# Side-chain changes in a nanobody against a bacterial YCII-related protein

The surface this nanobody covered on its target, a bacterial YCII-related domain-containing protein, was built mostly from loops and helices. It mixed nonpolar side chains, including proline, isoleucine and leucine, with polar and charged ones. Every structure and binding effect described here was computed rather than measured.

Target sequence: MPTYFAVRRVRGPAWIATAPMRDQALWAEHAAFMNTLAAEGFVLLGGPLGTGEEVLLVIDAASEDIIRARLAADPWTDTRLLVIKSVQPWTVLLEGRAGPQDPHK

Starting nanobody: EVQLVESGGGLVKPGGSLRLSCAASGFTLGNSVLFWFRQAPGKEREFVSAILRDGRIFYADSVKGRFTISRDNAKNSLYLQMNSLRAEDTAVYYCVTVLYLDDDDDAYWGQGTLVTVSS

Co-folded model of the target and the binder:
Amino acid sequence: MPTYFAVRRVRGPAWIATAPMRDQALWAEHAAFMNTLAAEGFVLLGGPLGTGEEVLLVIDAASEDIIRARLAADPWTDTRLLVIKSVQPWTVLLEGRAGPQDPHK
Amino acid sequence: EVQLVESGGGLVKPGGSLRLSCAASGFTLGNSVLFWFRQAPGKEREFVSAILRDGRIFYADSVKGRFTISRDNAKNSLYLQMNSLRAEDTAVYYCVTVLYLDDDDDAYWGQGTLVTVSS
């Protein structure tokens, strides 16, 4: 049974407040790292919440320790451009949007 | 007390070289993320280079191949060797570290050293 995690990250002290995300230090390296995690199926969904000061990742992993170990390799983790705010197990009980479906059930 | 003191800036002709130094005190440099940033007059601060705690080294595209970041843990110092300097490299250069505190991580900036590349 897969265990999903909701992982929240916030801007850290190395973030340049007046610059957009794509202009932050190491953006290209960060993006490549995150794209690798998405291609592996480790990160299922990711993106900013609200005004963009916080980002949410939906992660398919066995434990919080595995998640923290994998994210430690992100250039934005060690540089404190993003800081992990929380890592919480998340059980999905309801999916309101389905892909293409047989209309006859 | 955490301090970062840059030195080695000056006036140099295009094509020339300079070596910047950053002396760190109040923390062990080898266990920290280390940056060089620069700020040209009237512009935002710009990433130049970094050494991460796992030893990975990164450069901005504009300086790759010309600049080399290094550290000397015995002297608790960070360096930036700048070769093939161009007029657009004119800026104040800052040494920056991020320290991991219990409740607050923080970024510490030196006062900067001026590099002027001019005929």

Residues are numbered sequentially along each chain, without an antibody numbering scheme. In the starting model, the binder's CDR1 and CDR2 loops met target D78 and T79, and CDR2 also reached L26, E29, A73 and P75. CDR3 lay against target P13, D78 and R80, while the framework covered I16, T18, A25 and L26. Each variant put one binder mutation into the running best, which changed only when a variant beat it.

1. Let's talk about D106Y, in CDR3, where the aspartate only grazed target P13. The mutation was predicted to help binding, and this variant became the running best. Tyrosine made equally faint contact. Elsewhere, target D78 lost its packing with binder V33, its salt bridge with R53 and its backbone hydrogen bond with Y100, and it now lay near the like charge of binder D54. These changes did not explain the gain.

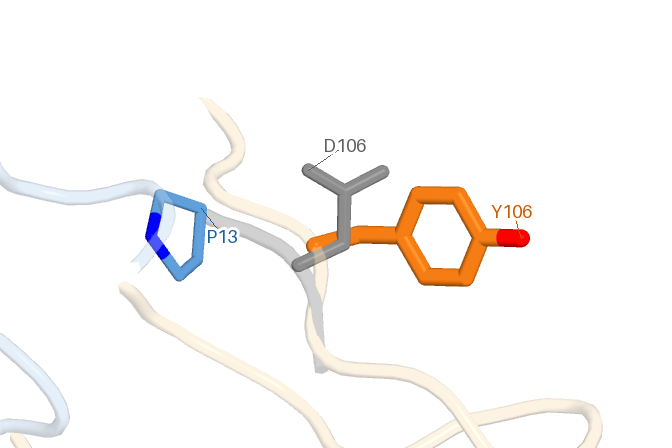
D106Y beside target P13, with the old side chain in gray, the new one in orange and the target in blue. These views use one predicted model apiece and draw its polar contacts as dashes; only those that persist from model to model count as bonds in the text.

2. D54N removed the charge from the CDR2 aspartate near target D78. The sequence containing it was predicted to bind far more loosely. Asparagine made no lasting contact, and binder L52 and R56 let go of target P75 and A73, respectively. The aspartate may have supported the shape of CDR2 enough to outweigh any repulsion.

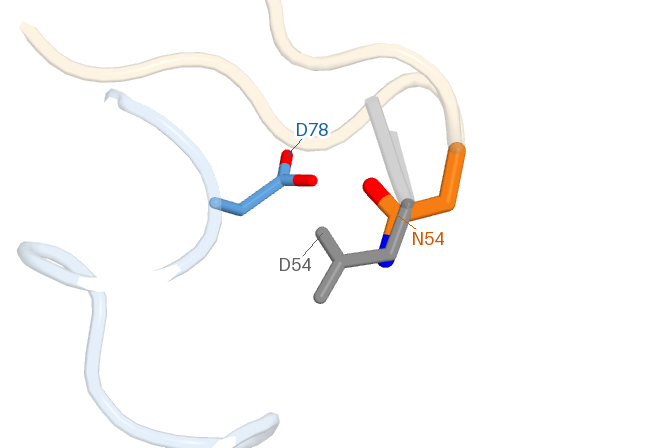
D54N with target D78.

3. F58I replaced a CDR2 ring that rested on target L26 and E29. Compared with the running best, it was predicted to reduce affinity sharply. The complex could not be modelled reliably. Isoleucine is also hydrophobic, but its branched shape probably could not stand in for a broad, flat ring.

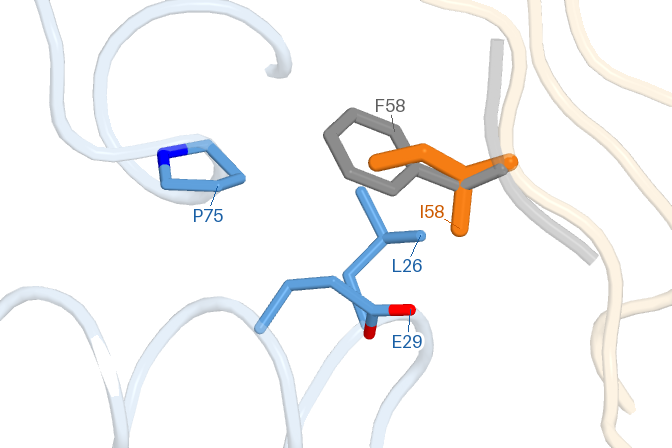
F58I with target L26, E29 and P75.

4. Consider F58L, which put leucine in place of the same ring over target L26 and E29. It was predicted to hurt binding badly, and no dependable binding position emerged. Leucine branches farther from the backbone than isoleucine, so the common problem was probably the missing aromatic surface.

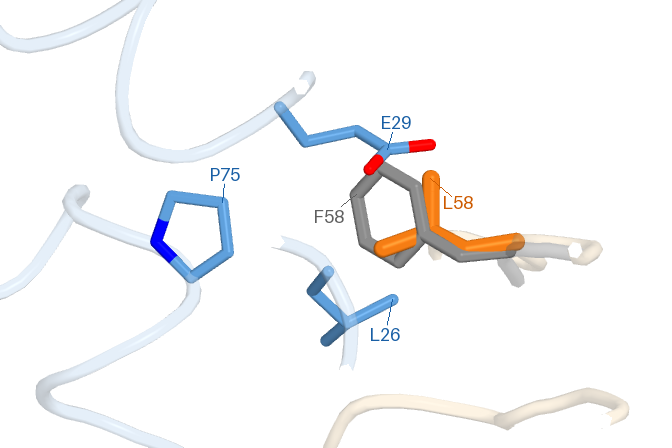
F58L with target L26, E29 and P75.

5. R56M changed the CDR2 arginine that hydrogen-bonded to the backbone of target A73. This sequence was predicted to bind more loosely. Methionine found no stable partner and binder L52 came off target T79, although V33 and R53 regained their packing and salt bridge with target D78. The likely cost was the hydrogen bond, which methionine's side chain cannot donate.

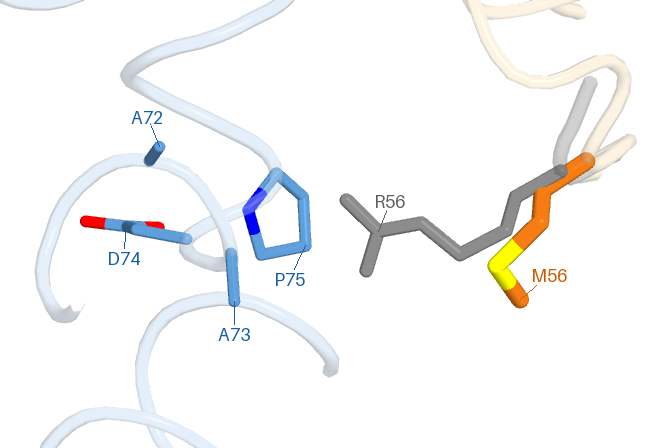
R56M with target A72, A73, D74 and P75.

6. V98S altered a CDR3 valine that sat against target P13 and R80. Predicted affinity fell far below that of the running best, with no trustworthy model of the new interface. Small, polar serine probably could not replace valine's packing against the proline ring and the arginine's hydrocarbon stem.

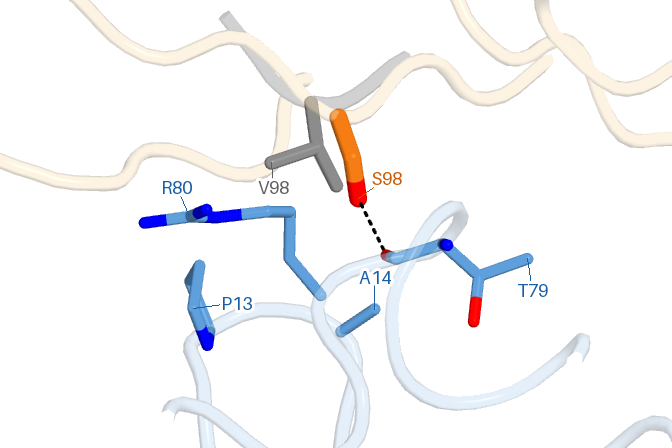
V98S with target P13, A14, T79 and R80.

7. Take Y59H, at a CDR2 tyrosine that only brushed target E29. It left predicted binding about the same and was not kept. Histidine had no consistent target contact, while binder R53 recovered its salt bridge to target D78. Unlike neighboring F58, this side chain seemed to contribute little to the interface.

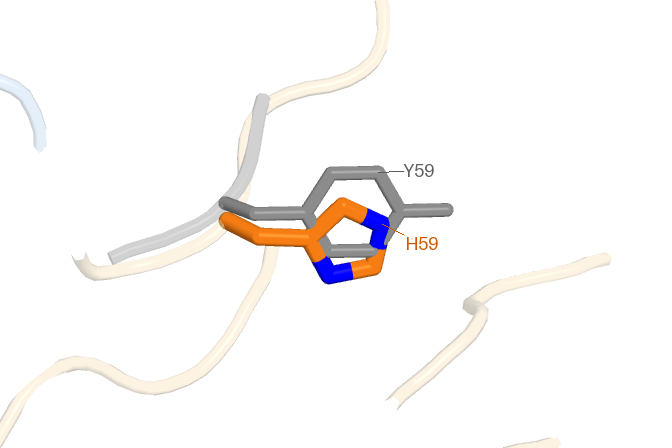
Y59H, with no target residue near enough to be drawn.

8. F58N put a small amide where the CDR2 ring had covered target L26 and E29. The resulting sequence was expected to bind much more loosely, and its placement on the target was uncertain. Polar and aliphatic replacements had now fared alike, suggesting that the ring's size and shape mattered.

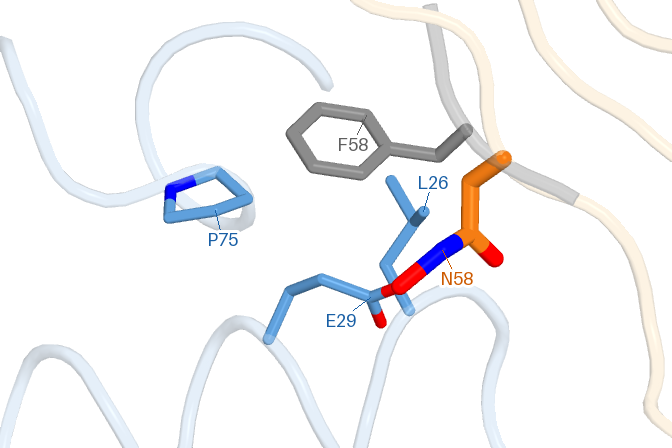
F58N with target L26, E29 and P75.

9. Y106K exchanged the CDR3 tyrosine that skimmed target P13 for lysine. It was predicted to roughly preserve affinity, so the running best kept tyrosine. Lysine also just reached P13, and the target D78 contacts that binder V33, R53 and Y100 lost in variant 1 returned. Since tyrosine and lysine fared similarly, the earlier gain may have come from removing aspartate.

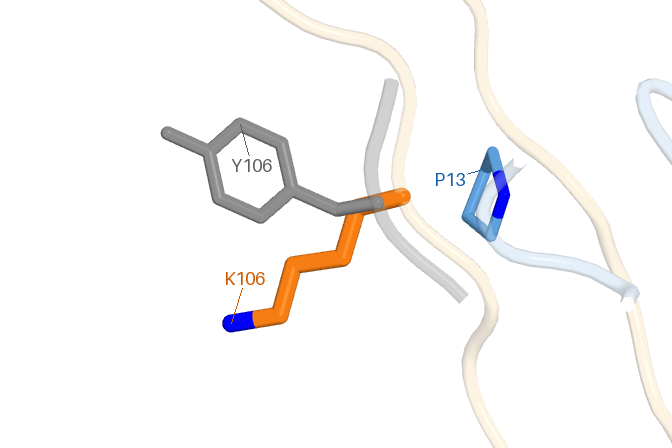
Y106K with target P13.

10. Let's look at A107S, which added a hydroxyl to the CDR3 alanine nestled against target P13. It was predicted to hurt binding. Serine kept the packing and even added a hydrogen bond to the P13 backbone. That bond may not have repaid the cost of fitting a polar group into a snug spot, away from water.

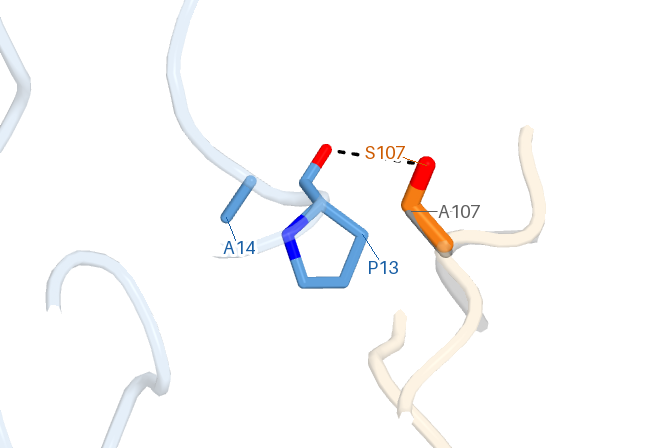
A107S with target P13 and A14.

11. L52Y replaced the CDR2 leucine lying across target P75, D78 and T79. The sequence containing it was predicted to bind far more loosely, and no convincing complex was obtained. Leucine probably fitted this patch closely, leaving too little room for a long, rigid ring.

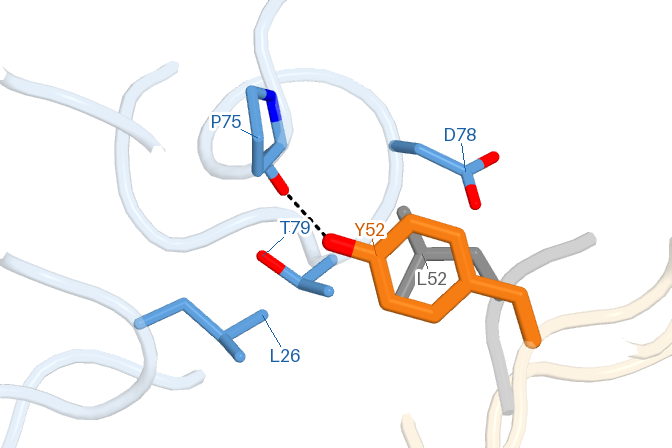
L52Y with target L26, P75, D78 and T79.

12. N31T changed a CDR1 asparagine that had no persistent contact with the target. Compared with the running best, it was predicted to enhance affinity, and it was carried forward alongside D106Y. Threonine had no regular partner either, so direct contacts offered no explanation. An effect on the loop's shape was one possibility.

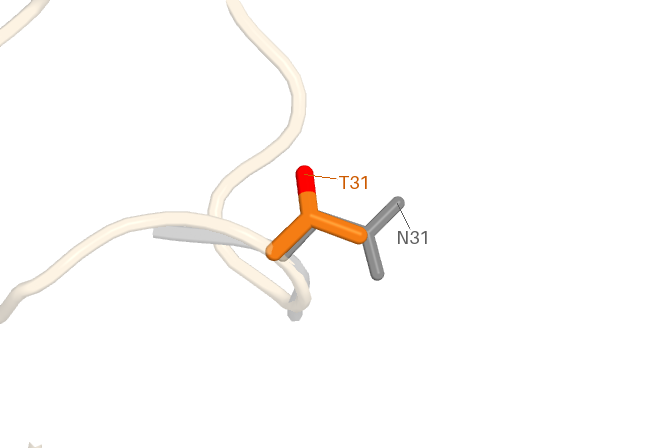
N31T, with no target residue near enough to be drawn.

13. Now consider D105S, at a CDR3 aspartate that leaned on target P13 and R80 and formed a salt bridge with the latter. It weakened predicted binding. Serine still touched R80 and hydrogen-bonded to it. Among other shifts, binder V98 gained packing with target R80, and the backbone of binder D54 lost a hydrogen bond to target D78. A neutral hydroxyl was probably a poorer partner for arginine than a negative charge.

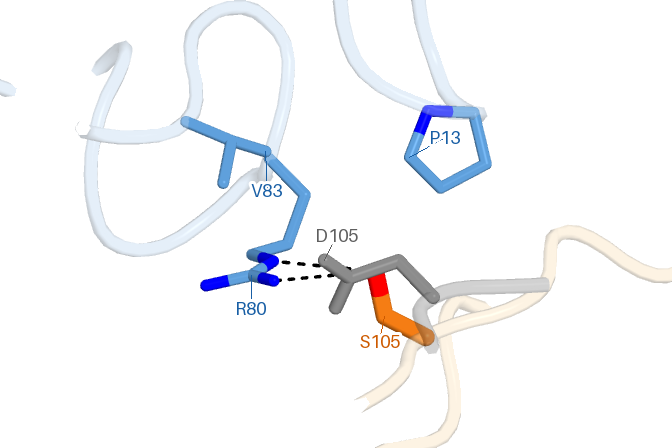
D105S with target P13, R80 and V83.

14. R53H replaced a CDR2 arginine that pressed against and hydrogen-bonded to target D78, close to the positive charge of target R80. This sequence was predicted to bind more tightly and became the running best. Histidine kept only the hydrogen bond from its own backbone to D78, while binder E44 gained contact with target I16. Because histidine is mostly neutral, relief from repulsion by R80 plausibly outweighed the lost contacts.

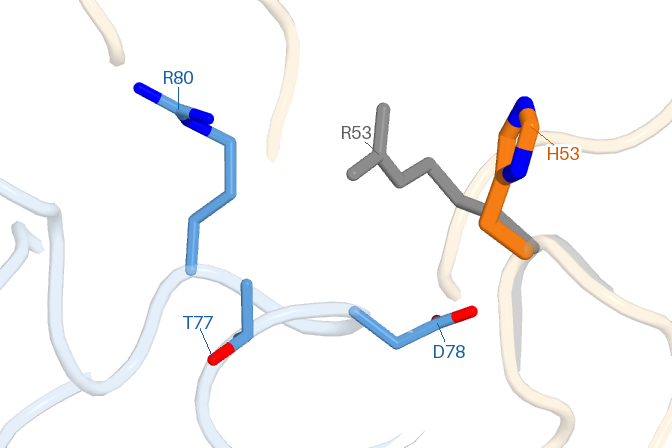
R53H with target T77, D78 and R80.

15. V98A trimmed the CDR3 valine, which in this running best rested on target R80. It was predicted to reduce affinity greatly. Alanine only grazed target T79, binder F35 shifted from target A25 to A14, and binder E44 came off target I16. Together with V98S, this suggested that the position needed valine's bulk, whether the smaller replacement was polar or not.

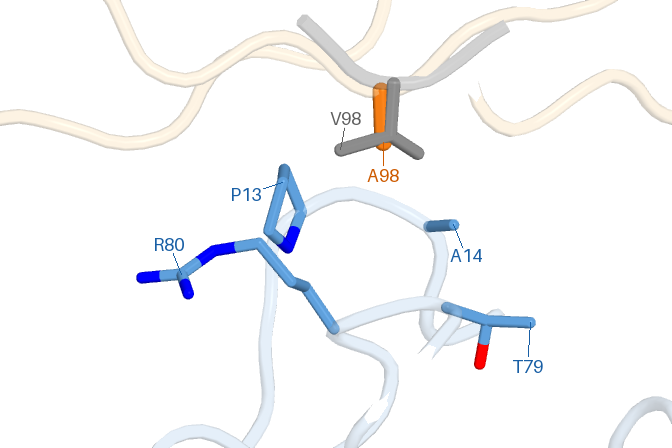
V98A with target P13, A14, T79 and R80.

16. Let's turn to A107L, which enlarged the CDR3 alanine against target P13. It was predicted to hurt binding severely, and the nanobody could not be placed with any certainty. Leucine's chemistry suits a proline ring, so lack of space was the likelier problem.

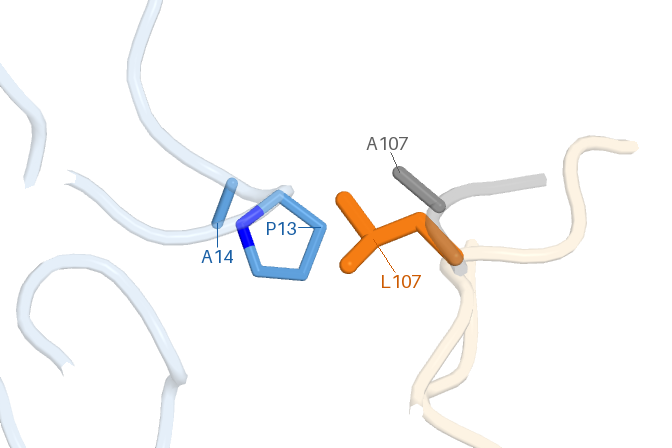
A107L with target P13 and A14.

17. A107T gave the same alanine on target P13 both a hydroxyl and an extra methyl group. The sequence containing it was predicted to bind far more loosely. Threonine hydrogen-bonded to the P13 backbone but lost the packing. Binder H53 gained contacts with target D78, while binder E44 left target I16. The result fitted a cramped site where serine was costly and larger residues more so.

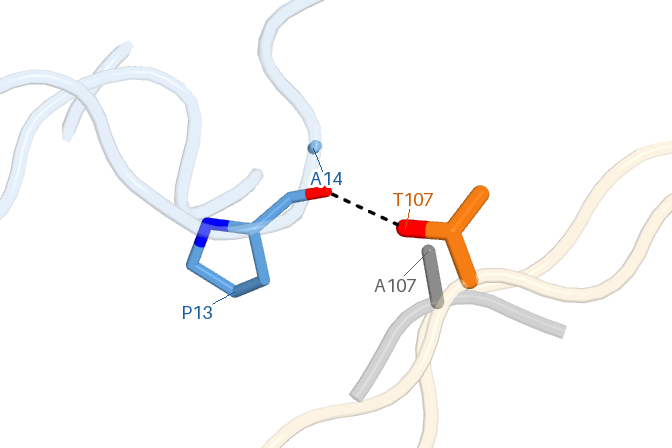
A107T with target P13 and A14.

18. D54H replaced the CDR2 aspartate whose backbone hydrogen-bonded to target D78 despite their like charges. Compared with the running best, it was predicted to reduce affinity steeply. Histidine scarcely reached D78. Binder F35 and F37 lost target A25, with F35 meeting A14 instead, and binder E44 moved its packing from target I16 to T18. As with D54N, losing aspartate may have disturbed CDR2 and the way the binder sat.

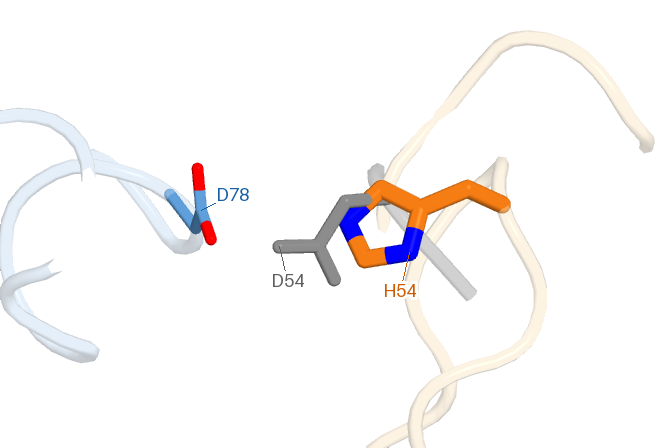
D54H with target D78, with the old binder laid onto the new pose.

The best design overall was variant 14, which carried D106Y, N31T and R53H. Its predicted binding was far better than that of the starting nanobody, and its interface was modelled with confidence.

Final nanobody: EVQLVESGGGLVKPGGSLRLSCAASGFTLGTSVLFWFRQAPGKEREFVSAILHDGRIFYADSVKGRFTISRDNAKNSLYLQMNSLRAEDTAVYYCVTVLYLDDDDYAYWGQGTLVTVSS

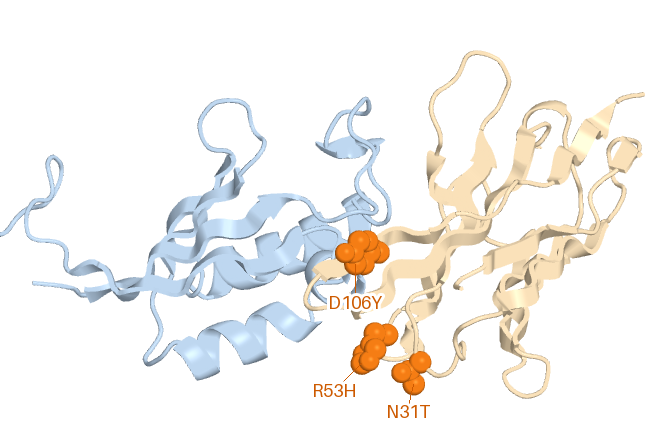
The whole final complex, with the target in pale blue, the binder in pale orange and the side chains that differ from the start as orange spheres.

For this target, the predictions favored closely fitted nonpolar side chains. On the binder, that meant an aromatic ring at 58 over target L26 and E29, leucine at 52 across P75, D78 and T79, valine at 98 against R80, and a small alanine at 107 against P13. Binder F35, F37, F47 and W109 added aromatic packing around target I16, A25, L26 and T79, though none of them was varied.

Among polar positions, the predictions favored binder R56 as a hydrogen-bond donor to target A73 and binder D105 as the opposite charge to target R80. They also preferred histidine to arginine at 53, and aspartate at 54 despite the nearby target acid. At the margins, threonine beat asparagine at 31, and tyrosine or lysine suited 106 better than aspartate.

The predicted changes to avoid were shrinking binder positions 58 or 98, enlarging 52 or 107, and removing the charges at 54, 56 or 105. At 107, even a new hydrogen bond did not make up for giving up alanine.